Sequence changes in a nanobody designed against a Rhodococcus RES domain protein

The target was a RES domain-containing protein from Rhodococcus, or possibly one domain of it, with the sequence: MGAYNGNSANIDTIAAGTPVWRVHWTSSAYRPNVFNRSNIAPWVDARTLDTRTSALPVQGRFEPVHDRAVCPGGAALGGYLYLGLSVGAVVAEGILRGQDIPPDLIIRKRLLAGKSLAQLVLDDDVEVAVLDGQRNLIRLGQDASLTACTWRDYGKTRRIATDILTNTPAAHGLRYECRHGRNELALMLIDGRAVPALTVVRSAPLEHPSGTSAPVTPADGPGMR

The site spanned helices, strands and adjoining loops. The starting nanobody had the sequence: QVQLQESGGGLVQPGGSLRLSCAASGSLSNALAVGWYRQAPGKQREPVAISLSSGAIFYAEPVKGRFTISRDNAQNKVYLQMNSLKPEDTAVYYCWLVSYSTLRESWGQGTQVTVSS

Predicted complex (target, then binder):
């Protein structure tokens, strides 16, 4: 993952009325359109630019870094909200976040337990810094590793994303390609500038409640469960 | 990889009805989500109707009350009943599925729906 070169990002507009999606805990006290201001990491290990031991698994790829010594402009970005522009994007990002994809690609139903899918809509146009596409990343001195790396590199990606947003004052978030979803786009919005307005259309559990069919039995085969 | 094949598209007059069908090569009980997307010329592909394994259903606002998604688990088919069709419903409609086991998407080849007088 390369050093950020300090250039402003290209900007794109996500139109009002655009549907967006979010995976969230069913039991959360917060509605799925509420920006997270409470789980922002307070520090980064100064011995490496890539610290993740104190922040996992509560730290995502692009949350604003508020530590003034690390990212001078980061606190002004405020809180964050992750959204997908497709259901596939948000399922992949919301369920598989912080996990390496297993070699056999078998996903345990336990990862779905207690989670709901929310359908939301943007109430207004939202300007976003564009991190999808090779040309947009090259402008920033970056490559696909910014959006495709594992959680091991999230200390670096959070610093880079914070500095990109600081240097792109018209942006109210980022748009990027999902690590686990091919050609699927996601958003990370910030609320420290104009607060993006979103309406929750519906939220419902991803997994059938207990008392439905028994958990799906894994396909027969050696080493499979 | 689940194979999906749509059928039932065609030309229909405004106010008419059409029923799309999607045959899945794998069991629908192993799908986290199944549904329909559509893409009109010059526009981005957008969700139309999504059915979760939990029984929850999501519709795009322009189609609520006019379109109904349903399943036939015995036949491994997903349906989209489209009523009160409008010219703005003209698009290629794609069957779509997210697998429980991989959380990966599968897409059909699409079926054309044209609403015109």
């Amino acid at each position: 993952m390369g050093a950020y070169n300090g250039n402003s990002a290209n900007i794109d507009t996500i139109a009002a009325g655009t549907p967006v999606w979010r995976v969230h805990w069913t039991s959360s006290a917060y509605r799925p359109n509420v920006f997270n201001r409470s789980n922002i990491a307070p520090w980064v290990d100064a011995r490496t630019l890539d610290t993740r031991t104190s922040a996992l698994p509560v730290q995502g790829r692009f949350e604003p870094v508020h530590d003034r010594a690390v990212c001078p402009g980061g606190a002004a970005l405020g809180g964050y909200l992750y959204l997908g522009l497709s259901v596939g994007a948000v399922v992949a990002e919301g369920i598989l976040r912080g996990q390496d994809i297993p070699p056999d690609l078998i996903i345990r139903k336990r990862l779905l337990a207690g989670k709901s899918l929310a359908q939301l809509v943007l109430d207004d146009d939202v300007e976003v810094a564009v991190l999808d596409g090779q040309r947009n990343l090259i402008r920033l001195g970056q490559d696909a590793s910014l959006t495709a790396c594992t959680w091991r590199d999230y200390g670096k990606t959070r610093r880079i994303a914070t500095d990109i947003l600081t240097n792109t004052p018209a942006a109210h978030g980022l748009r990027y390609e999902c690590r686990h979803g091919r050609n699927e786009l996601a958003l990370m919005l910030i609320d420290g500038r104009a607060v993006p307005a979103l309406t929750v259309v519906r939220s419902a559990p991803l997994e059938h409640p207990s008392g439905t069919s028994a958990p799906v039995t894994p396909a027969d085969g050696p080493g499979m469960r | 990889q689940v194979q999906l094949q749509e059928s039932g598209g065609g030309l229909v007059q405004p106010g008419g009805s059409l029923r799309l069908s999607c045959a899945a090569s794998g069991s629908l009980s192993n799908a986290l989500a199944v549904g329909w997307y559509r893409q009109a010329p010059g526009k981005q592909r957008e969700p139309v109707a999504i059915s979760l394994s939990s029984g929850a259903i999501f519709y795009a606002e322009p189609v609520k009350g006019r379109f109904t998604i349903s399943r036939d688990n015995a036949q491994n088919k997903v349906y989209l009943q489209m009523n009160s069709l409008k010219p703005e419903d003209t698009a290629v409609y794609y069957c779509w599925l997210v697998s429980y086991s991989t959380l990966r998407e599968s897409w059909g080849q699409g079926t054309q729906v044209t609403v015109s007088s």

All structures and binding outcomes described here were computed, and none was measured experimentally. Residues are numbered sequentially along each chain, not by an antibody scheme.

Initially, binder F58 in CDR2 lay against target strand residues W21, L117, Q119, R202 and A204. Binder L32 in CDR1 met target V91, L112 and L206, and CDR3 lay along the helices. Each trial modified the best design so far, termed the parent sequence, and was compared with it.

In trial 1, L32K/Y100F was computed to be strongly unfavorable. The variant could not be placed reliably on the target. A charged lysine would plausibly suit the hydrophobic surroundings of binder L32 poorly, although Y100F also removed a hydroxyl from a residue that had hydrogen bonded to target E207.

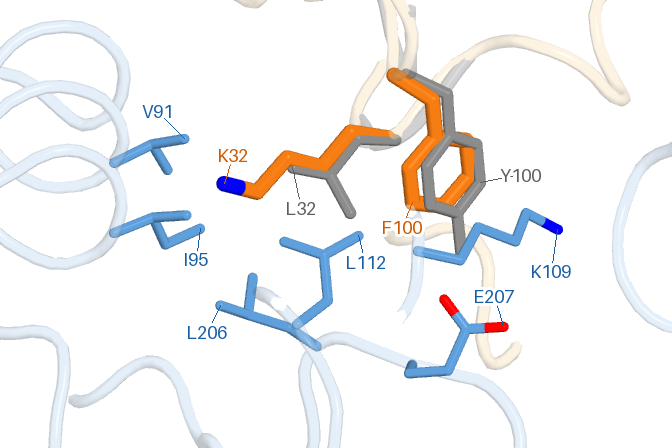
L32K/Y100F is overlaid on the parent pose near target V91, L112, L206 and E207, with old side chains gray, new ones orange and target residues blue. Each close-up shows one of several predicted models, with close polar atoms joined by dashes; the description keeps to bonds found in a majority of the models.

Predicted affinity rose in trial 2 with E105T. This CDR3 glutamate had hydrogen bonded to the backbone of target G88 but sat near the like charge of target E184. Threonine instead bonded to E184, probably replacing repulsion with attraction, and binder P47 gained contact with target P19. The change was carried forward.

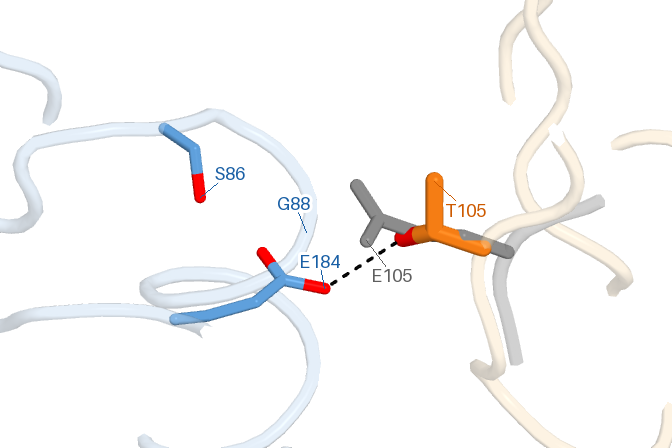
E105T is shown with target S86, G88 and E184.

In trial 3, S54M lowered predicted affinity. The CDR2 serine had formed hydrogen bonds with target P205 and H208, whereas methionine only rested against target E207 and H208. Binder S53 also lost its bond to the target L206 backbone. The added bulk apparently did not compensate for these polar contacts.

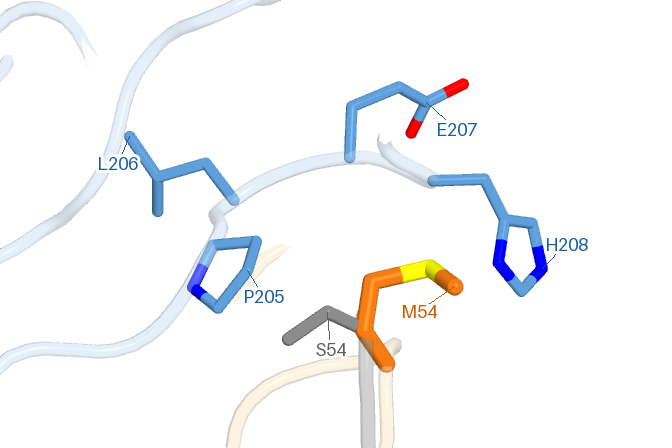
S54M is shown beside target P205, L206, E207 and H208.

Trial 4, W96E/Y100F/T102S, gave much higher predicted affinity and became the parent sequence. In CDR3, position 96 exchanged packing against target V87 for a hydrogen bond to the target G88 backbone, despite lying near the acidic E184. Binder F100 lost the tyrosine's bond to target E207 but added contact with target L105, while binder S102 only grazed target I101. In the framework, Y37 engaged target S86 and V87, and Q44 bonded to target R175. Removing the bulky tryptophan may have let the framework approach, but no single change could be credited.

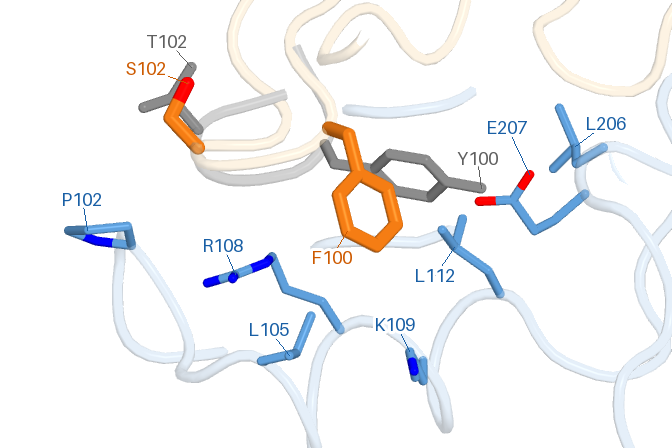
Y100F and T102S are shown with target L105, R108, K109, L112 and E207.

The trial 5 variant, L32V/A56L/L103I, was expected to be a much weaker binder. The shorter V32 scarcely reached target L112 and L206. Binder L56 met target A204, while binder F58 lost both that residue and target L117, suggesting crowding on the strands. Binder I103 kept target L96 but exchanged V91 for I107 and H180. Any of these shifts could have contributed.

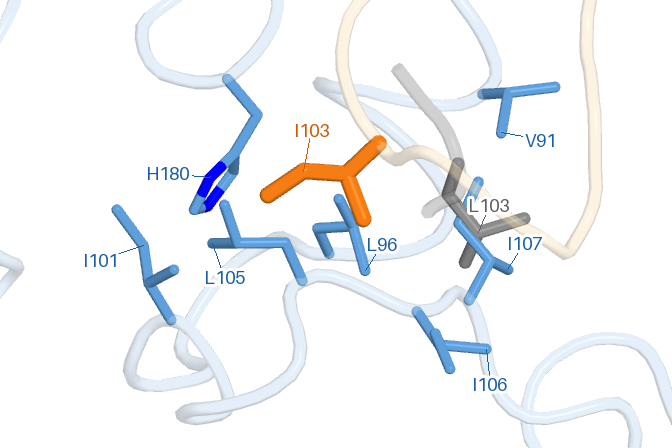
L103I is shown among target V91, L96, I107 and H180.

With F58M/F100L/S101D in trial 6, predicted affinity fell. Methionine retained all the strand contacts of binder F58. In CDR3, however, L100 gave up most of the packing against target L105, K109 and L112, and D101 lost a backbone hydrogen bond to target R108. The contacts pointed to a looser CDR3, without excluding a cost from losing the ring at position 58.

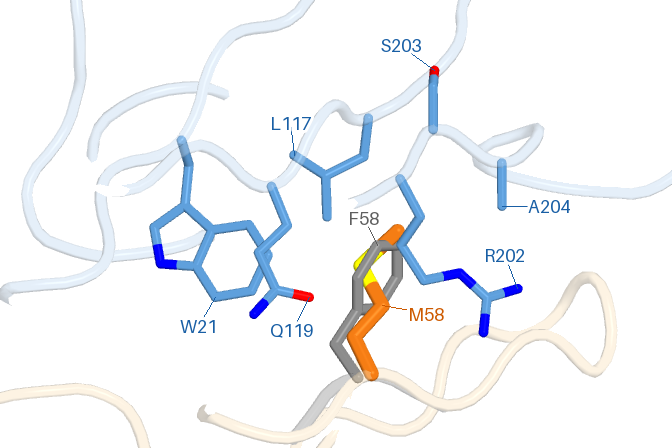
F58M is shown against target W21, L117, Q119, R202 and A204.

In trial 7, A33I/F58R was expected to reduce affinity greatly, and no dependable binding geometry emerged. Arginine would bring a positive charge to a largely hydrophobic patch beside target R202. Isoleucine may also have been too large where binder A33 had just reached target V87.

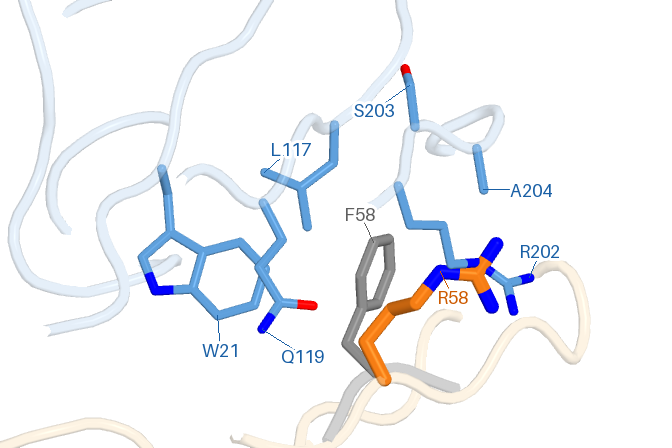
F58R is overlaid on the parent pose beside target W21, L117 and R202.

The change in trial 8, E96G, was computed to be unfavorable. Glycine lost the hydrogen bond to target G88, and the bond from binder Q44 to target R175 and the packing of binder V98 on target V87 also disappeared, although other contacts formed. Relative to glycine, the glutamate's contribution appeared to outweigh any repulsion from target E184.

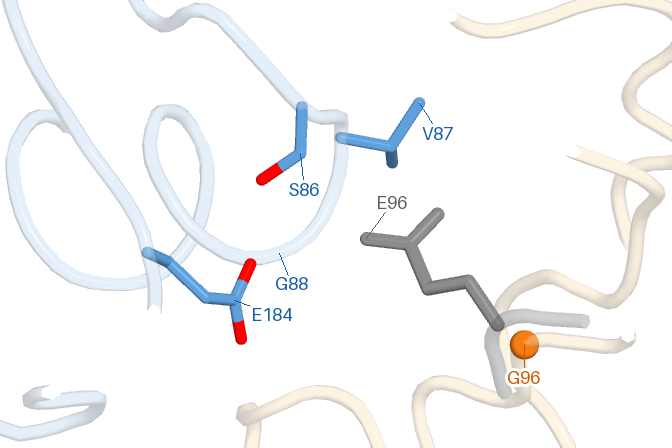
E96G is shown with target S86, V87, G88 and E184.

For S54L/S101G/R104Y in trial 9, predicted affinity was lower. Like methionine earlier, binder L54 traded hydrogen bonds with target P205 and H208 for packing. Binder G101 lost the backbone bond to target R108, and position 104 moved from target I101 to H180. The lost hydrogen bonds offered a plausible explanation.

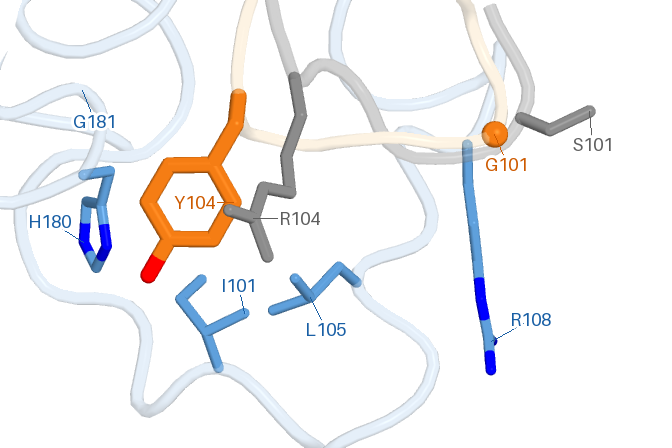
S101G and R104Y are shown with target I101, L105, R108 and H180.

In trial 10, S102D left predicted affinity essentially unchanged and was not retained. Both side chains made only marginal contact with target I101, consistent with a peripheral position that could tolerate a charge.

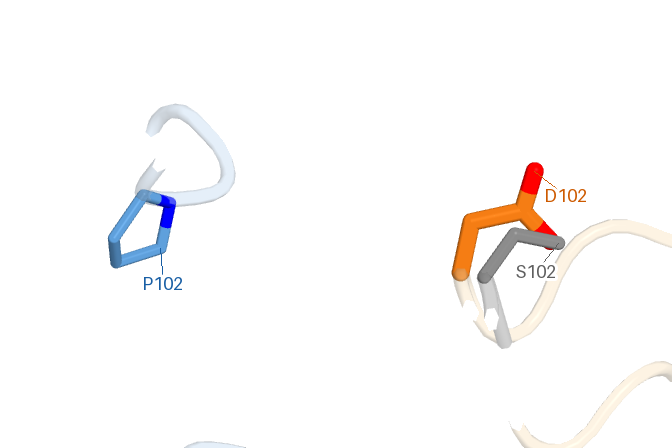
Binder change S102D is shown near target P102.

Trial 11 introduced I57D/F58L/V98M, and predicted affinity fell sharply. The modelled complex was too uncertain to assign new contacts. Leucine may have covered the target strands less fully than F58, and methionine may have fitted poorly against target V87 and V91, but neither effect was separable from the new charge at binder position 57.

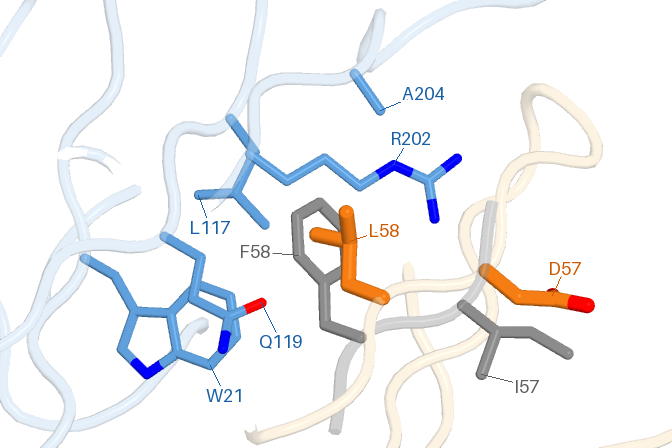
I57D and F58L are shown with target W21, L117, Q119 and R202.

In trial 12, I50V/S53G was expected to enhance affinity, and both changes entered the parent sequence. Binder V50 kept the contacts with target W21 and V87, G53 lost the serine's hydrogen bond to target E207, and binder F100 gained packing against target R108. These contacts did not clearly explain the gain.

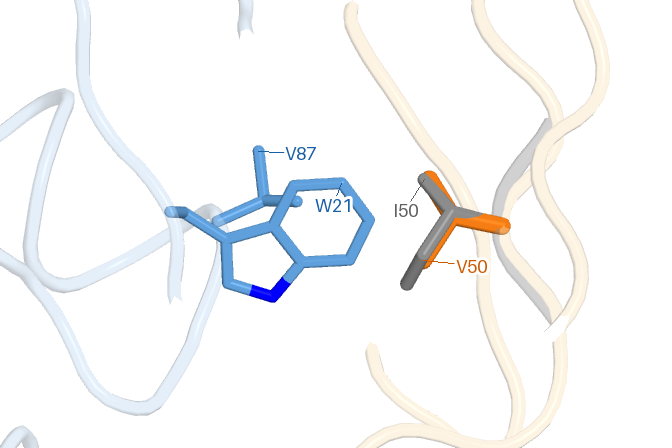
I50V is shown with target W21 and V87.

Predicted affinity was far lower with S29W/L32N/V98Y in trial 13. Binder position 29 stayed off the target, while the polar N32 lost target L112 and L206. The larger Y98 still met target V87 and V91, but binder L52 lost target L206 and binder F100 shifted. Lost hydrophobic contact at position 32 and added bulk at 98 were both possible causes.

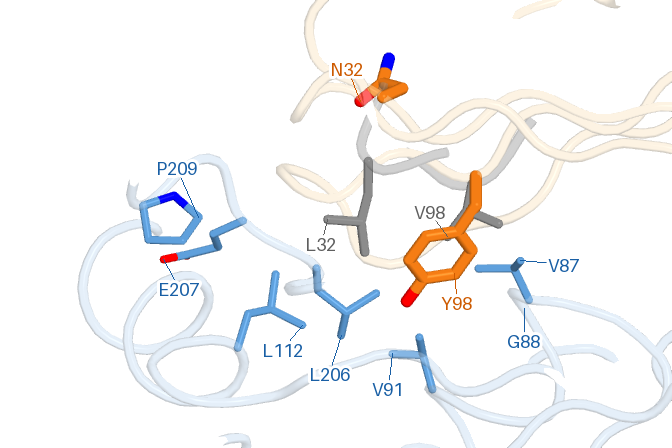
L32N and V98Y are shown with target V87, V91, L112 and L206.

In trial 14, N30M/F100D was computed to be roughly neutral, and the parent sequence was kept. Binder position 30 made no stable contact in either form. D100 gave up the ring's packing against target L105, R108 and L112. Attraction to the basic R108 might have offset that loss, although the contacts did not establish this.

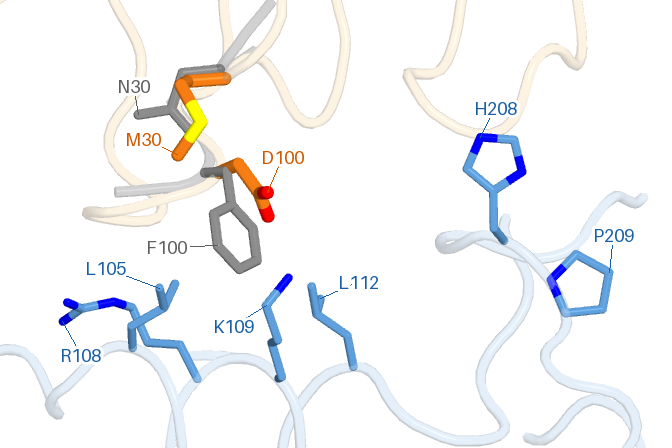
N30M/F100D is shown with target L105, R108, K109 and L112.

The trial 15 variant, L52N/I57F/F58Y, was expected to be a far weaker binder. N52 lost the leucine's contacts with target L117 and L206. Binder F57 took over much of the strand patch, while Y58 shifted toward target P19, leaving L117, R202 and A204. The additional ring apparently did not make up for the disturbed CDR2 packing.

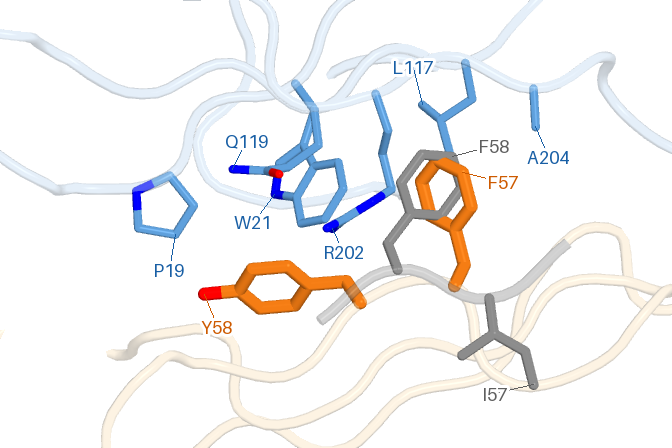
I57F and F58Y are shown against target P19, W21, L117, Q119, R202 and A204.

The best design came from trial 12 and carried I50V/S53G/W96E/Y100F/T102S/E105T. Its predicted affinity was much higher than at the start, and its interface was modelled with confidence. Its sequence was: QVQLQESGGGLVQPGGSLRLSCAASGSLSNALAVGWYRQAPGKQREPVAVSLGSGAIFYAEPVKGRFTISRDNAQNKVYLQMNSLKPEDTAVYYCELVSFSSLRTSWGQGTQVTVSS

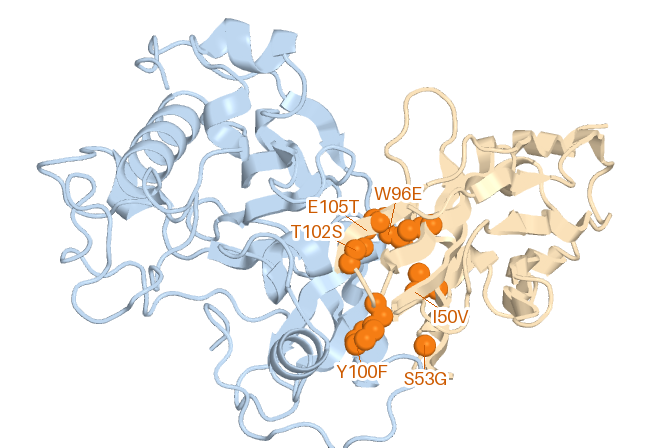
The final complex is shown with the target pale blue, the binder pale orange and side chains that differ from the start as orange spheres.

Overall, the predictions favored a hydrophobic core in which binder F58 covered the strands around target W21 and L117, binder L32 and L52 flanked target L206, and a compact V98 met target V87 and V91. Every variant altering these four positions had lower predicted affinity, although each carried other changes too. Around that core, they favored hydrogen bonding from binder S54 and E96 to the target backbone, framework contacts from Y37 and Q44, and threonine over glutamate at binder position 105 beside target E184. The smaller V50 and G53 were favored as a pair, and binder positions 100 and 102 appeared to tolerate aspartate. The predictions argued against charged or polar replacements in the core, large hydrophobic residues at position 54, glycine at 96, and combinations that broke the backbone bond from binder S101 to target R108.